The target is a DUF3888 domain-containing protein from Thermoactinomycetaceae.

Target sequence: MKHKFILYILCCLMLFTTTGFSHPSQIPNQEYLHERALIGTLSPSIYNAIAGYYGSTKLFDSEKMISVEQSPAGSNIYIVKVQVTTFEGPQNPPYGIETVTLRVGFQGITVINFQHRDKA

Starting minibinder sequence: QAPLMKTPKGFQYTVHPFPKEDGSTIYNILFYDDDGKEISRSRSFEKLTDEEIEEEHKEALEEANQ

Folding the sequences together gives this model.
């Protein structure tokens, strides 16, 4: 009795691990690819917002989609928030956390808010 | 010069409007913790609602406590 139950559990684990092993994160899902492509199209606007805030060019990485919402609801206008980490030289401190809010719609891409905080 | 303001939940901030020649206004918003330490800044190209200010403030406080 216990050996059959243990074998069933092991078979279930094998199915889960085999599925995960057979499809590692080597093929990202389409939602991730769409998100990264969207960030890529927004990058010139993000770059310009950062440069406008600092008064000069600034390196950044770790782009993260925070949110995408319609505003107003049901419209073709989207409010997109992207967060990045800014740094000096090759990823040297001081670091900044920059949250860029963009309006995306028929008129194009407009930065409407830029929030900065220092990373501790 | 700018007066210290509070959100409905008591979060402290100041707003610094800068009118531009094209008729638009840039709003610089400085966010503070309860001790009066600046924890975050926002440059907004549109006037933020009280709810938007409170949400940005809350996020900044959570990050400052990490």

All structures and binding effects described here are computed, and only experiments could confirm them.

## Trial 1: S42W, F45M, E46V, L48Q

Together, S42W, F45M, E46V and L48Q are predicted to weaken binding. In the starting binder, S42 hydrogen-bonds to target N113, F45 rests against target V111 and I112, and E46 forms a salt bridge with target R103. Tryptophan may crowd the serine's site, and valine cannot keep the salt bridge. The variant has no reliable modelled pose, so these explanations are inferences. The starting design remains the parent sequence.

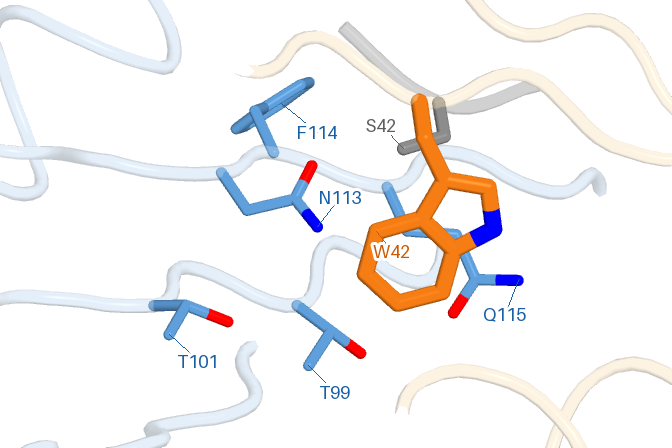
S42W near target N113, F114 and Q115, with the old side chain gray, the new one orange and target residues blue. Only one of the repeated predictions is pictured each time, with dashes for its possible hydrogen bonds; some don't hold up in repeat predictions, and the text doesn't count them.

## Trial 2: S44T, E56L

The pair S44T and E56L is predicted to be harmless but no improvement. Binder T44 keeps the hydrogen bond to the backbone of target I112 and adds packing against target N113. On the binder's helix, L56 still contacts target Q115 but loses the hydrogen bond to N113, as does binder S42. A new salt bridge from binder E59 to target K81 may help offset those losses. Neither mutation is kept.

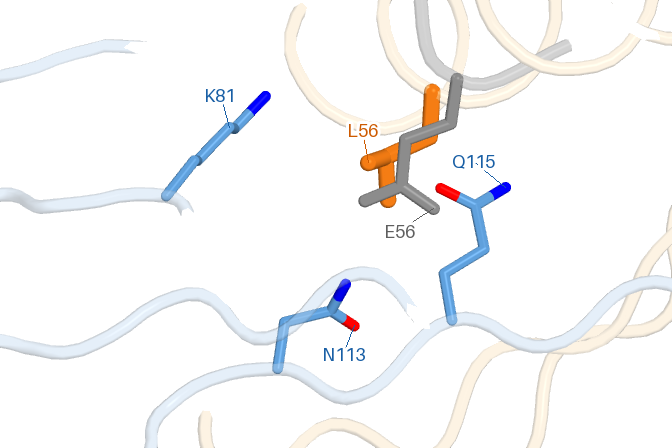
E56L beside target K81, N113 and Q115.

## Trial 3: R43Y, E63M

With R43Y and E63M, predicted affinity decreases. Binder R43 hydrogen-bonds to the backbone of target G52, which a rigid tyrosine may be unable to reach. Methionine removes the charge that pairs binder E63 with target R117. The new complex is too uncertain to show which change matters, and both are dropped.

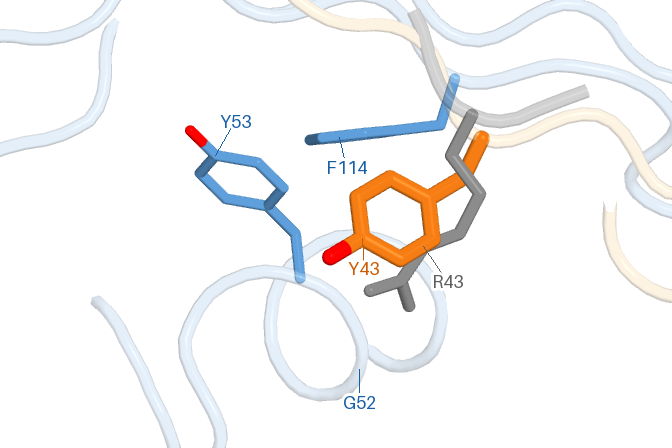
R43Y with target G52, Y53 and F114.

## Trial 4: S42M, R43F, E46K, E56R

Combining S42M, R43F, E46K and E56R is expected to hurt. Binder S42 and E56 both hydrogen-bond to target N113 in the parent sequence, and phenylalanine cannot reproduce the bond from binder R43 to target G52. Lysine at 46 would also put a positive charge near target R103. Lost hydrogen bonds and repulsion are plausible causes, though no dependable structure backs them. The set is discarded.

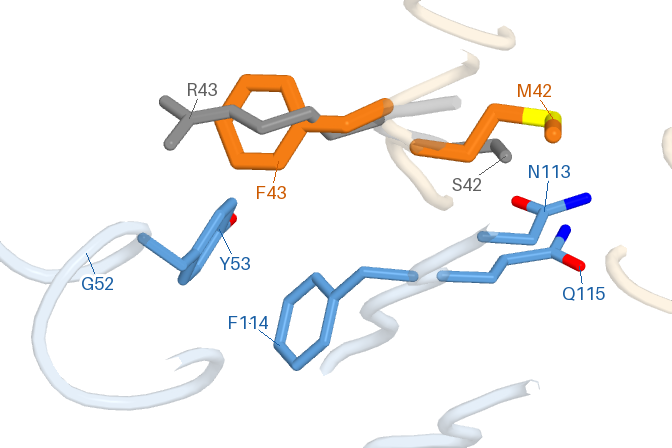
R43F and S42M among target G52, Y53, N113 and Q115.

## Trial 5: S40G, S44T

S40G with S44T is predicted to be harmful, so the parent sequence stays. Binder S40 hydrogen-bonds to target Q115 and the backbone of target H116. Glycine has no hydroxyl, and its flexibility tends to destabilize strands. Since S44T is tolerated alongside E56L in trial 2, S40G is the likelier cause, although the variant's placement is unresolved.

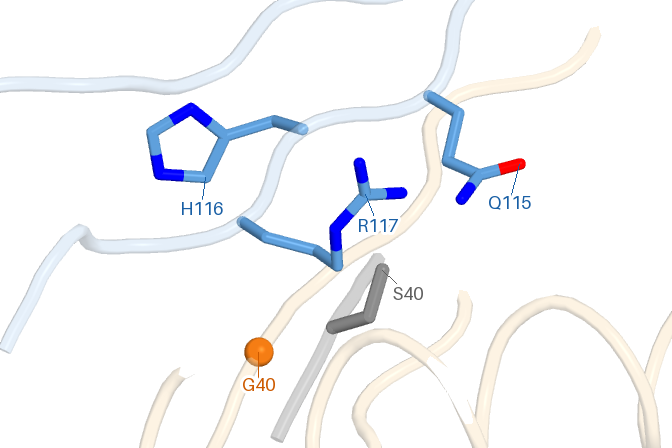
S40G next to target Q115, H116 and R117.

## Trial 6: F45Y, E63I

F45Y and E63I are predicted to strengthen binding greatly. Binder Y45 keeps the packing against target V111 and I112 and the backbone hydrogen bond with I112. Binder I63 still lies against target R117, now without a salt bridge. Elsewhere, binder R43 gains packing against target G52, while binder S42 loses its bond to target N113.

These modest shifts do not explain such a large gain, and neither mutation is tested alone. Both enter the parent sequence.

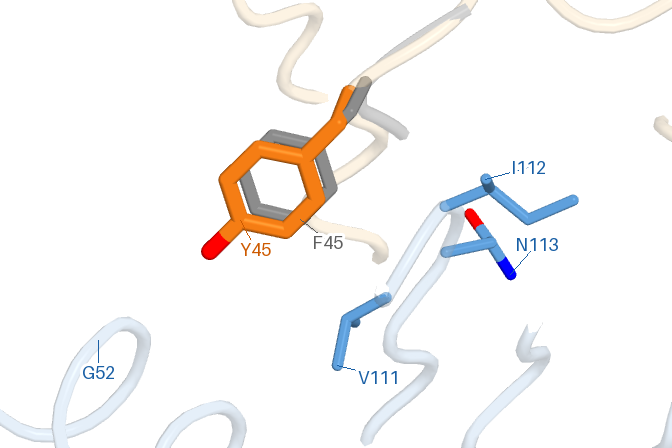
F45Y alongside target G52, V111, I112 and N113.

## Trial 7: S42I, K47E, E56L, I63K

Predicted affinity decreases sharply with S42I, K47E, E56L and I63K, and none is retained. Binder I63 touches target R117, so lysine there could be repelled, while isoleucine may be too bulky where binder S42 meets target Q115. E56L is tolerated in trial 2, and binder K47 has no lasting target contact, making those weaker suspects. No trustworthy pose is available to settle it.

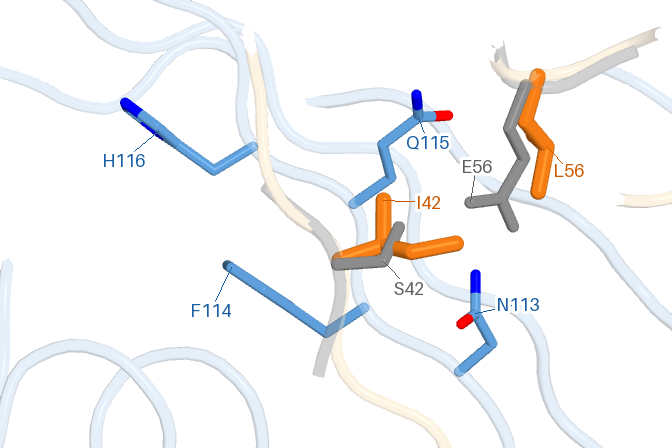
E56L and S42I with target N113, F114, Q115 and H116.

## Trial 8: R43P, L48Q

R43P plus L48Q is expected to hurt badly and is set aside. The backbone of binder R43 hydrogen-bonds to that of target F114, as neighboring strands do in a sheet, and the residue also leans on target G52 and Y53. Proline lacks an amide hydrogen and fits strands poorly, so it probably disrupts this pairing. Binder L48 only grazes target N113, but without a clear bound structure its role stays open.

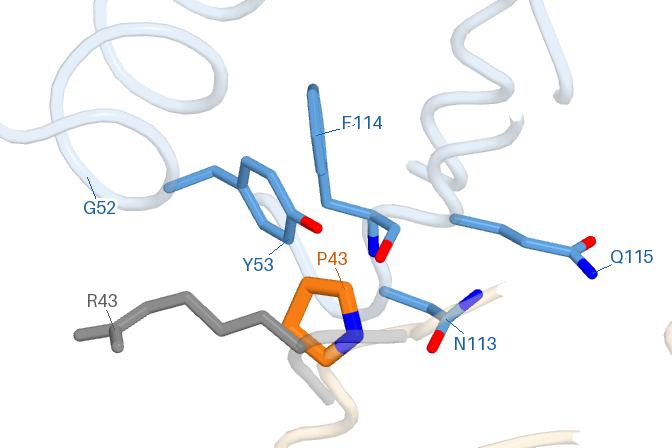
R43P near target G52, Y53 and F114.

## Trial 9: R41P, L48S

R41P and L48S are predicted to weaken binding severely. Binder R41 sits on the same strand as R43, pairing its backbone with target H116 and touching target Y53. The variant cannot be placed with confidence, but proline could again distort the strand. Losing the leucine might also affect the binder's own fold. The parent sequence is unchanged.

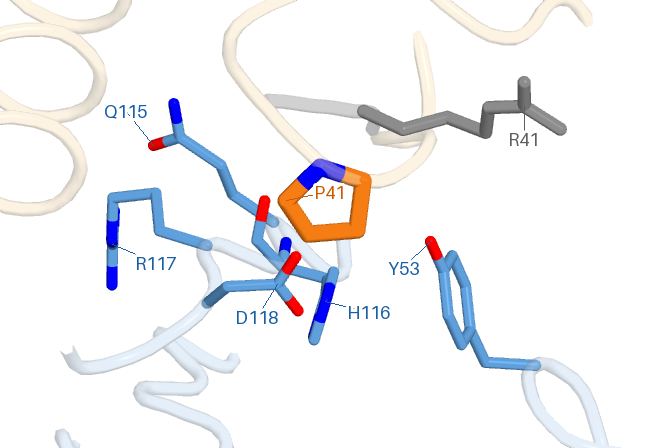
R41P beside target Y53, Q115, H116 and R117.

## Trial 10: S42Y, A60D

The combination of S42Y and A60D is predicted to be very harmful. Both replace small binder residues that sit against the target, S42 at Q115 and A60 at R117. Aspartate might seem a good partner for arginine, but it favors helices much less than alanine does, and tyrosine may not fit at 42. The modelled complex is too uncertain to test either idea, and neither mutation carries forward.

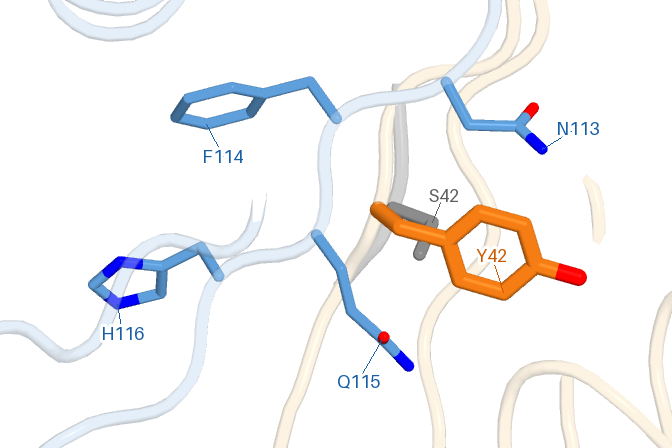
S42Y with target N113, F114, Q115 and H116.

## Trial 11: S40G, S42K

With S40G and S42K, predicted affinity decreases steeply. Both binder serines contact target Q115 in the parent sequence. Glycine removes a hydrogen-bonding group, while lysine puts a long, charged chain where a compact one sat. No convincing pose emerges, but the result fits a preference for serine at these sites, and both serines stay.

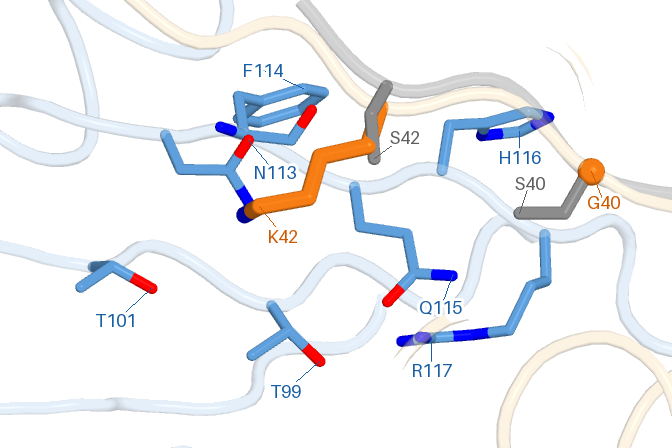
S40G and S42K along target N113 through R117.

## Trial 12: R41Y, R43A, E46L, E59Q

R41Y, R43A, E46L and E59Q are together expected to hurt considerably. Alanine at 43 would offer little surface to target G52 and Y53, and leucine at 46 cannot form a salt bridge with target R103. Binder R41 also touches target Y53, whereas binder E59 makes only glancing contacts. With the binding mode undetermined, the loss cannot be assigned, and the set is dropped.

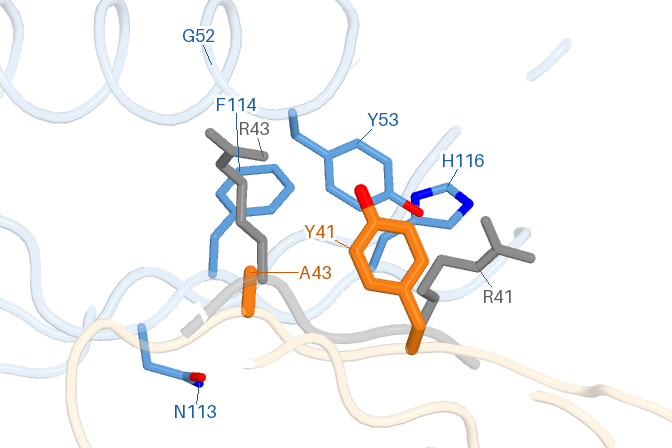
R41Y and R43A near target G52, Y53, F114 and H116.

## Trial 13: D33S, S40G, R41A, Y45S

D33S, S40G, R41A and Y45S are predicted to weaken binding greatly and are not adopted. Binder D33 has no consistent target contact, but the other mutations all shrink interface residues. Y45S in particular removes the ring covering target V111 and I112. A general loss of contact surface is a reasonable guess, given no reliable structure.

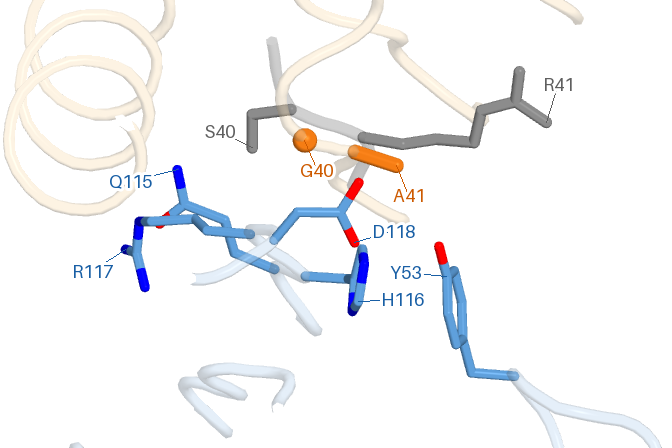
R41A and S40G beside target Y53, Q115, H116 and R117.

## Trial 14: R41Q, S42T, R43E, L48A

Predicted affinity decreases markedly with R41Q, S42T, R43E and L48A. The binder strand loses both arginines that lie against target Y53, and one becomes acidic. All the replacements can still make backbone hydrogen bonds, yet the variant finds no well-defined pose. This suggests that side chains matter here too, through either target contacts or the binder's fold. The parent sequence stands.

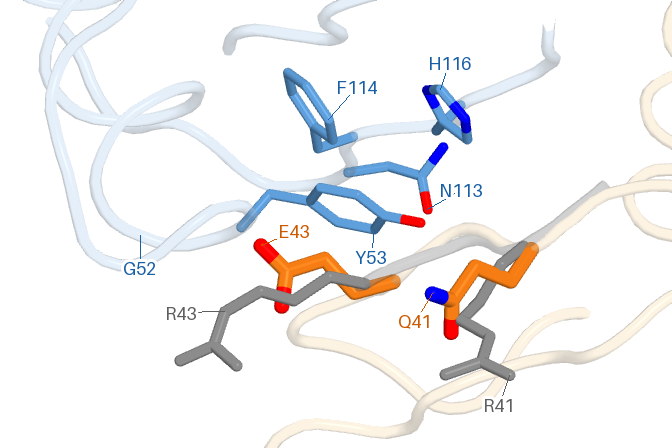
R43E and R41Q with target G52, Y53, F114 and H116.

## Trial 15: L48V, E56D, A60E, I63V

The set L48V, E56D, A60E and I63V is predicted to be very harmful. The shorter binder D56 gives up hydrogen bonds to target N113 and Q115 for a salt bridge with target K81. Binder E60 pairs with target R117, while binder V63 moves to target I66. On the binder's strand, S40 loses its bond to the backbone of target H116, and R43 its packing against target G52.

The new salt bridges apparently fail to compensate for the rearranged interface, and the mutations are discarded.

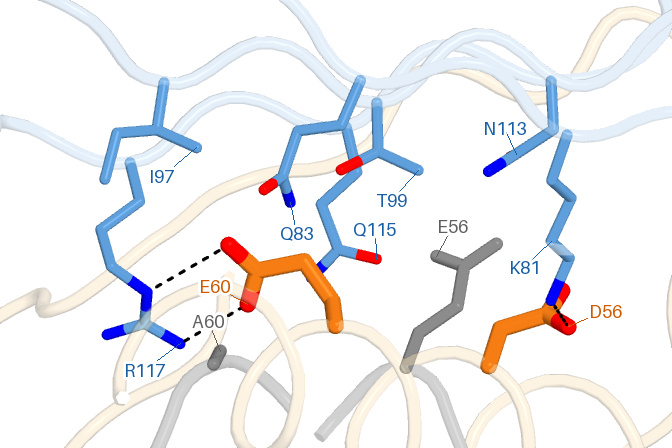
A60E and E56D among target K81, N113, Q115 and R117.

## Trial 16: Y45W, E56Q

Y45W and E56Q are expected to help. Binder W45 preserves the contacts with target V111 and I112, and its larger ring system also reaches target N113 and F114. Binder Q56 has glutamate's length without its charge and keeps the hydrogen bonds to target N113 and Q115. Binder S42 regains its bond to N113, though binder R43 loses packing against target G52.

Broader aromatic contact is an appealing explanation, but glutamine may contribute as well. Both mutations join the parent sequence.

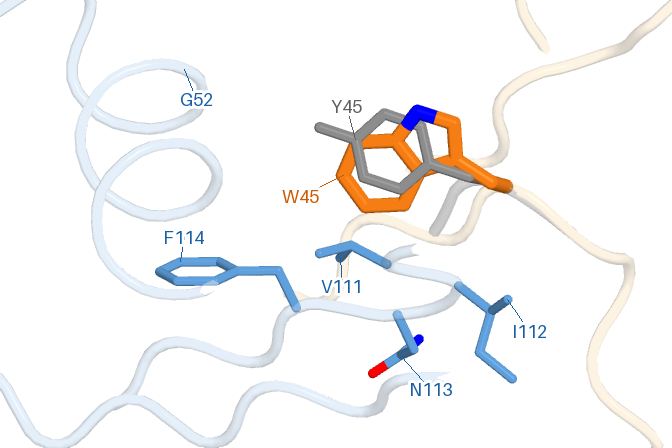
Y45W alongside target V111, I112, N113 and F114.

## Trial 17: W45D, I63K

W45D with I63K is predicted to weaken binding drastically. Aspartate is small and charged, a poor match for hydrophobic target V111 and I112. Lysine replaces an isoleucine resting on target I97 and R117, and could repel the arginine. Either might explain the result, as the bound arrangement is uncertain, and neither is kept.

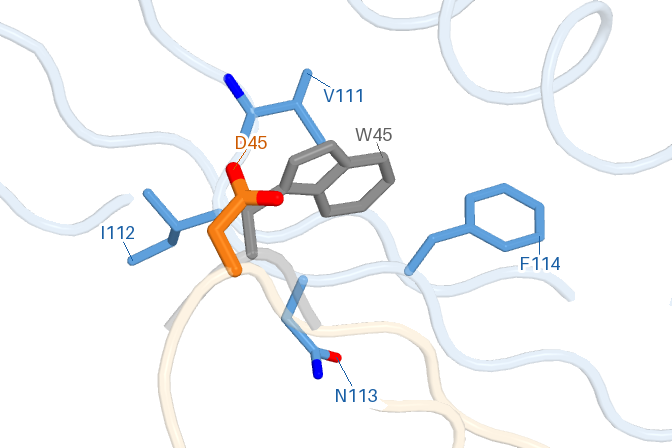
W45D near target V111, I112, N113 and F114.

## Trial 18: S40G, R41A, E46K, Q56L

S40G, R41A, E46K and Q56L are expected to hurt substantially. Glycine and leucine lack the groups with which binder S40 and Q56 hydrogen-bond to target Q115 and N113, respectively, and E46K reverses the charge facing target R103. Leucine at 56 is tolerated in trial 2, so the other changes look more suspect, though there is no firm pose to check. The parent sequence is retained.

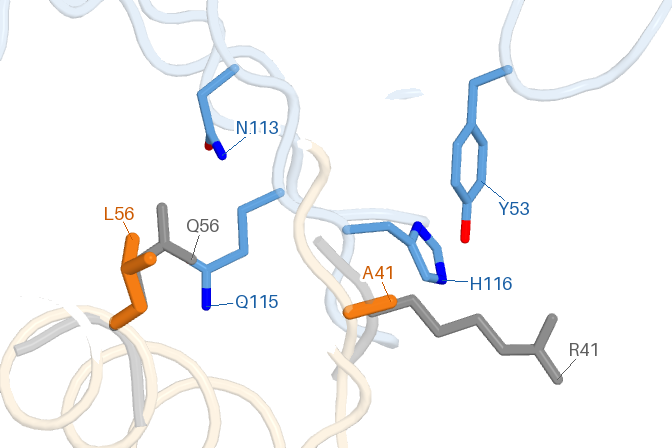
Q56L and R41A with target Y53, N113, Q115 and H116.

## Trial 19: H16E, K20Q, T49S, I63E

With H16E, K20Q, T49S and I63E, predicted affinity increases. Binder positions 16, 20 and 49 have no persistent target contact before or after. Restoring glutamate at 63 loses the packing against target I97 and R117, and binder A60 also leaves R117. Meanwhile, binder E59 gains a hydrogen bond to target Q83, packing against target Q115 and a backbone hydrogen bond to target R117.

The benefit may therefore be indirect, perhaps from the helix settling differently, and no single mutation can be credited. All four are kept.

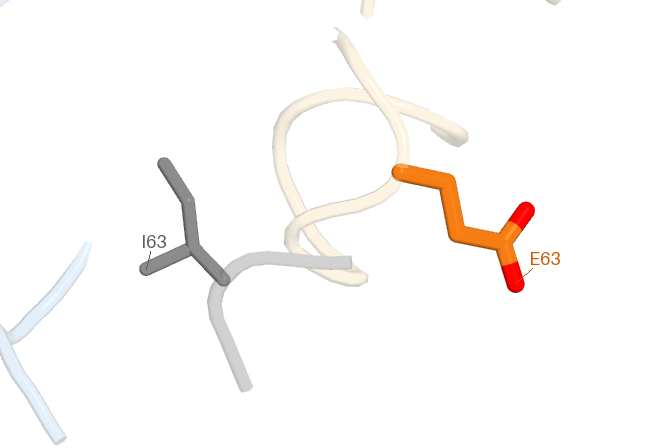
Close-up of the binder mutation I63E.

## The resulting design

The best design comes from trial 19 and is predicted to bind far more strongly than the start. It carries H16E, K20Q, F45W, T49S and E56Q, with position 63 back at its original glutamate.

Final sequence: QAPLMKTPKGFQYTVEPFPQEDGSTIYNILFYDDDGKEISRSRSWEKLSDEEIEEQHKEALEEANQ

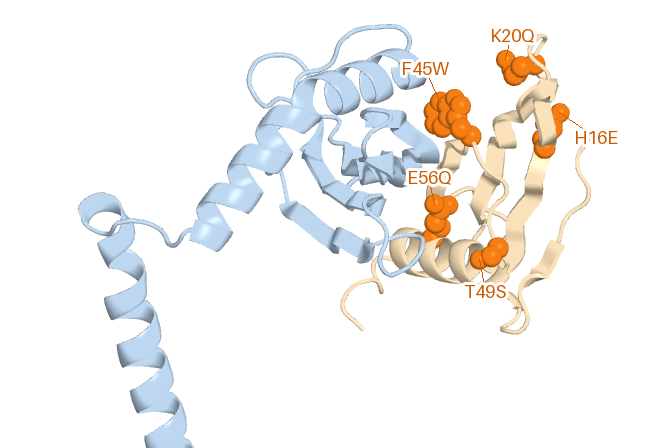
The whole final complex, with the target pale blue, the binder pale orange and side chains that differ from the start as orange spheres.

## What this target wants

The predictions favor a binder that runs a strand alongside target residues 112 to 116, with the backbones of binder R41, R43 and W45 bonded to target H116, F114 and I112. Small hydroxyl side chains at binder 40, 42 and 44 suit this stretch. A large aromatic at 45 covers target V111 and I112, and glutamate at 46 pairs with target R103. Every variant replacing binder R41 or R43 is predicted to bind more weakly, although always with other mutations present.

In and just beyond the binder's helix, the best model uses long polar side chains. Q56 meets target N113 and Q115, E55 pairs with target K81, and E59 and E62 pair with target R117. Position 63 need not touch the target at all.

The predictions argue against proline or glycine in the binder's pairing strand, bulk at 42, small polar residues at 45, and lysine facing target R103 or R117. These warnings are inferred from combined mutations, but overall the computed results favor preserving the strand pairing and its surrounding hydrogen bonds over trading them for new salt bridges.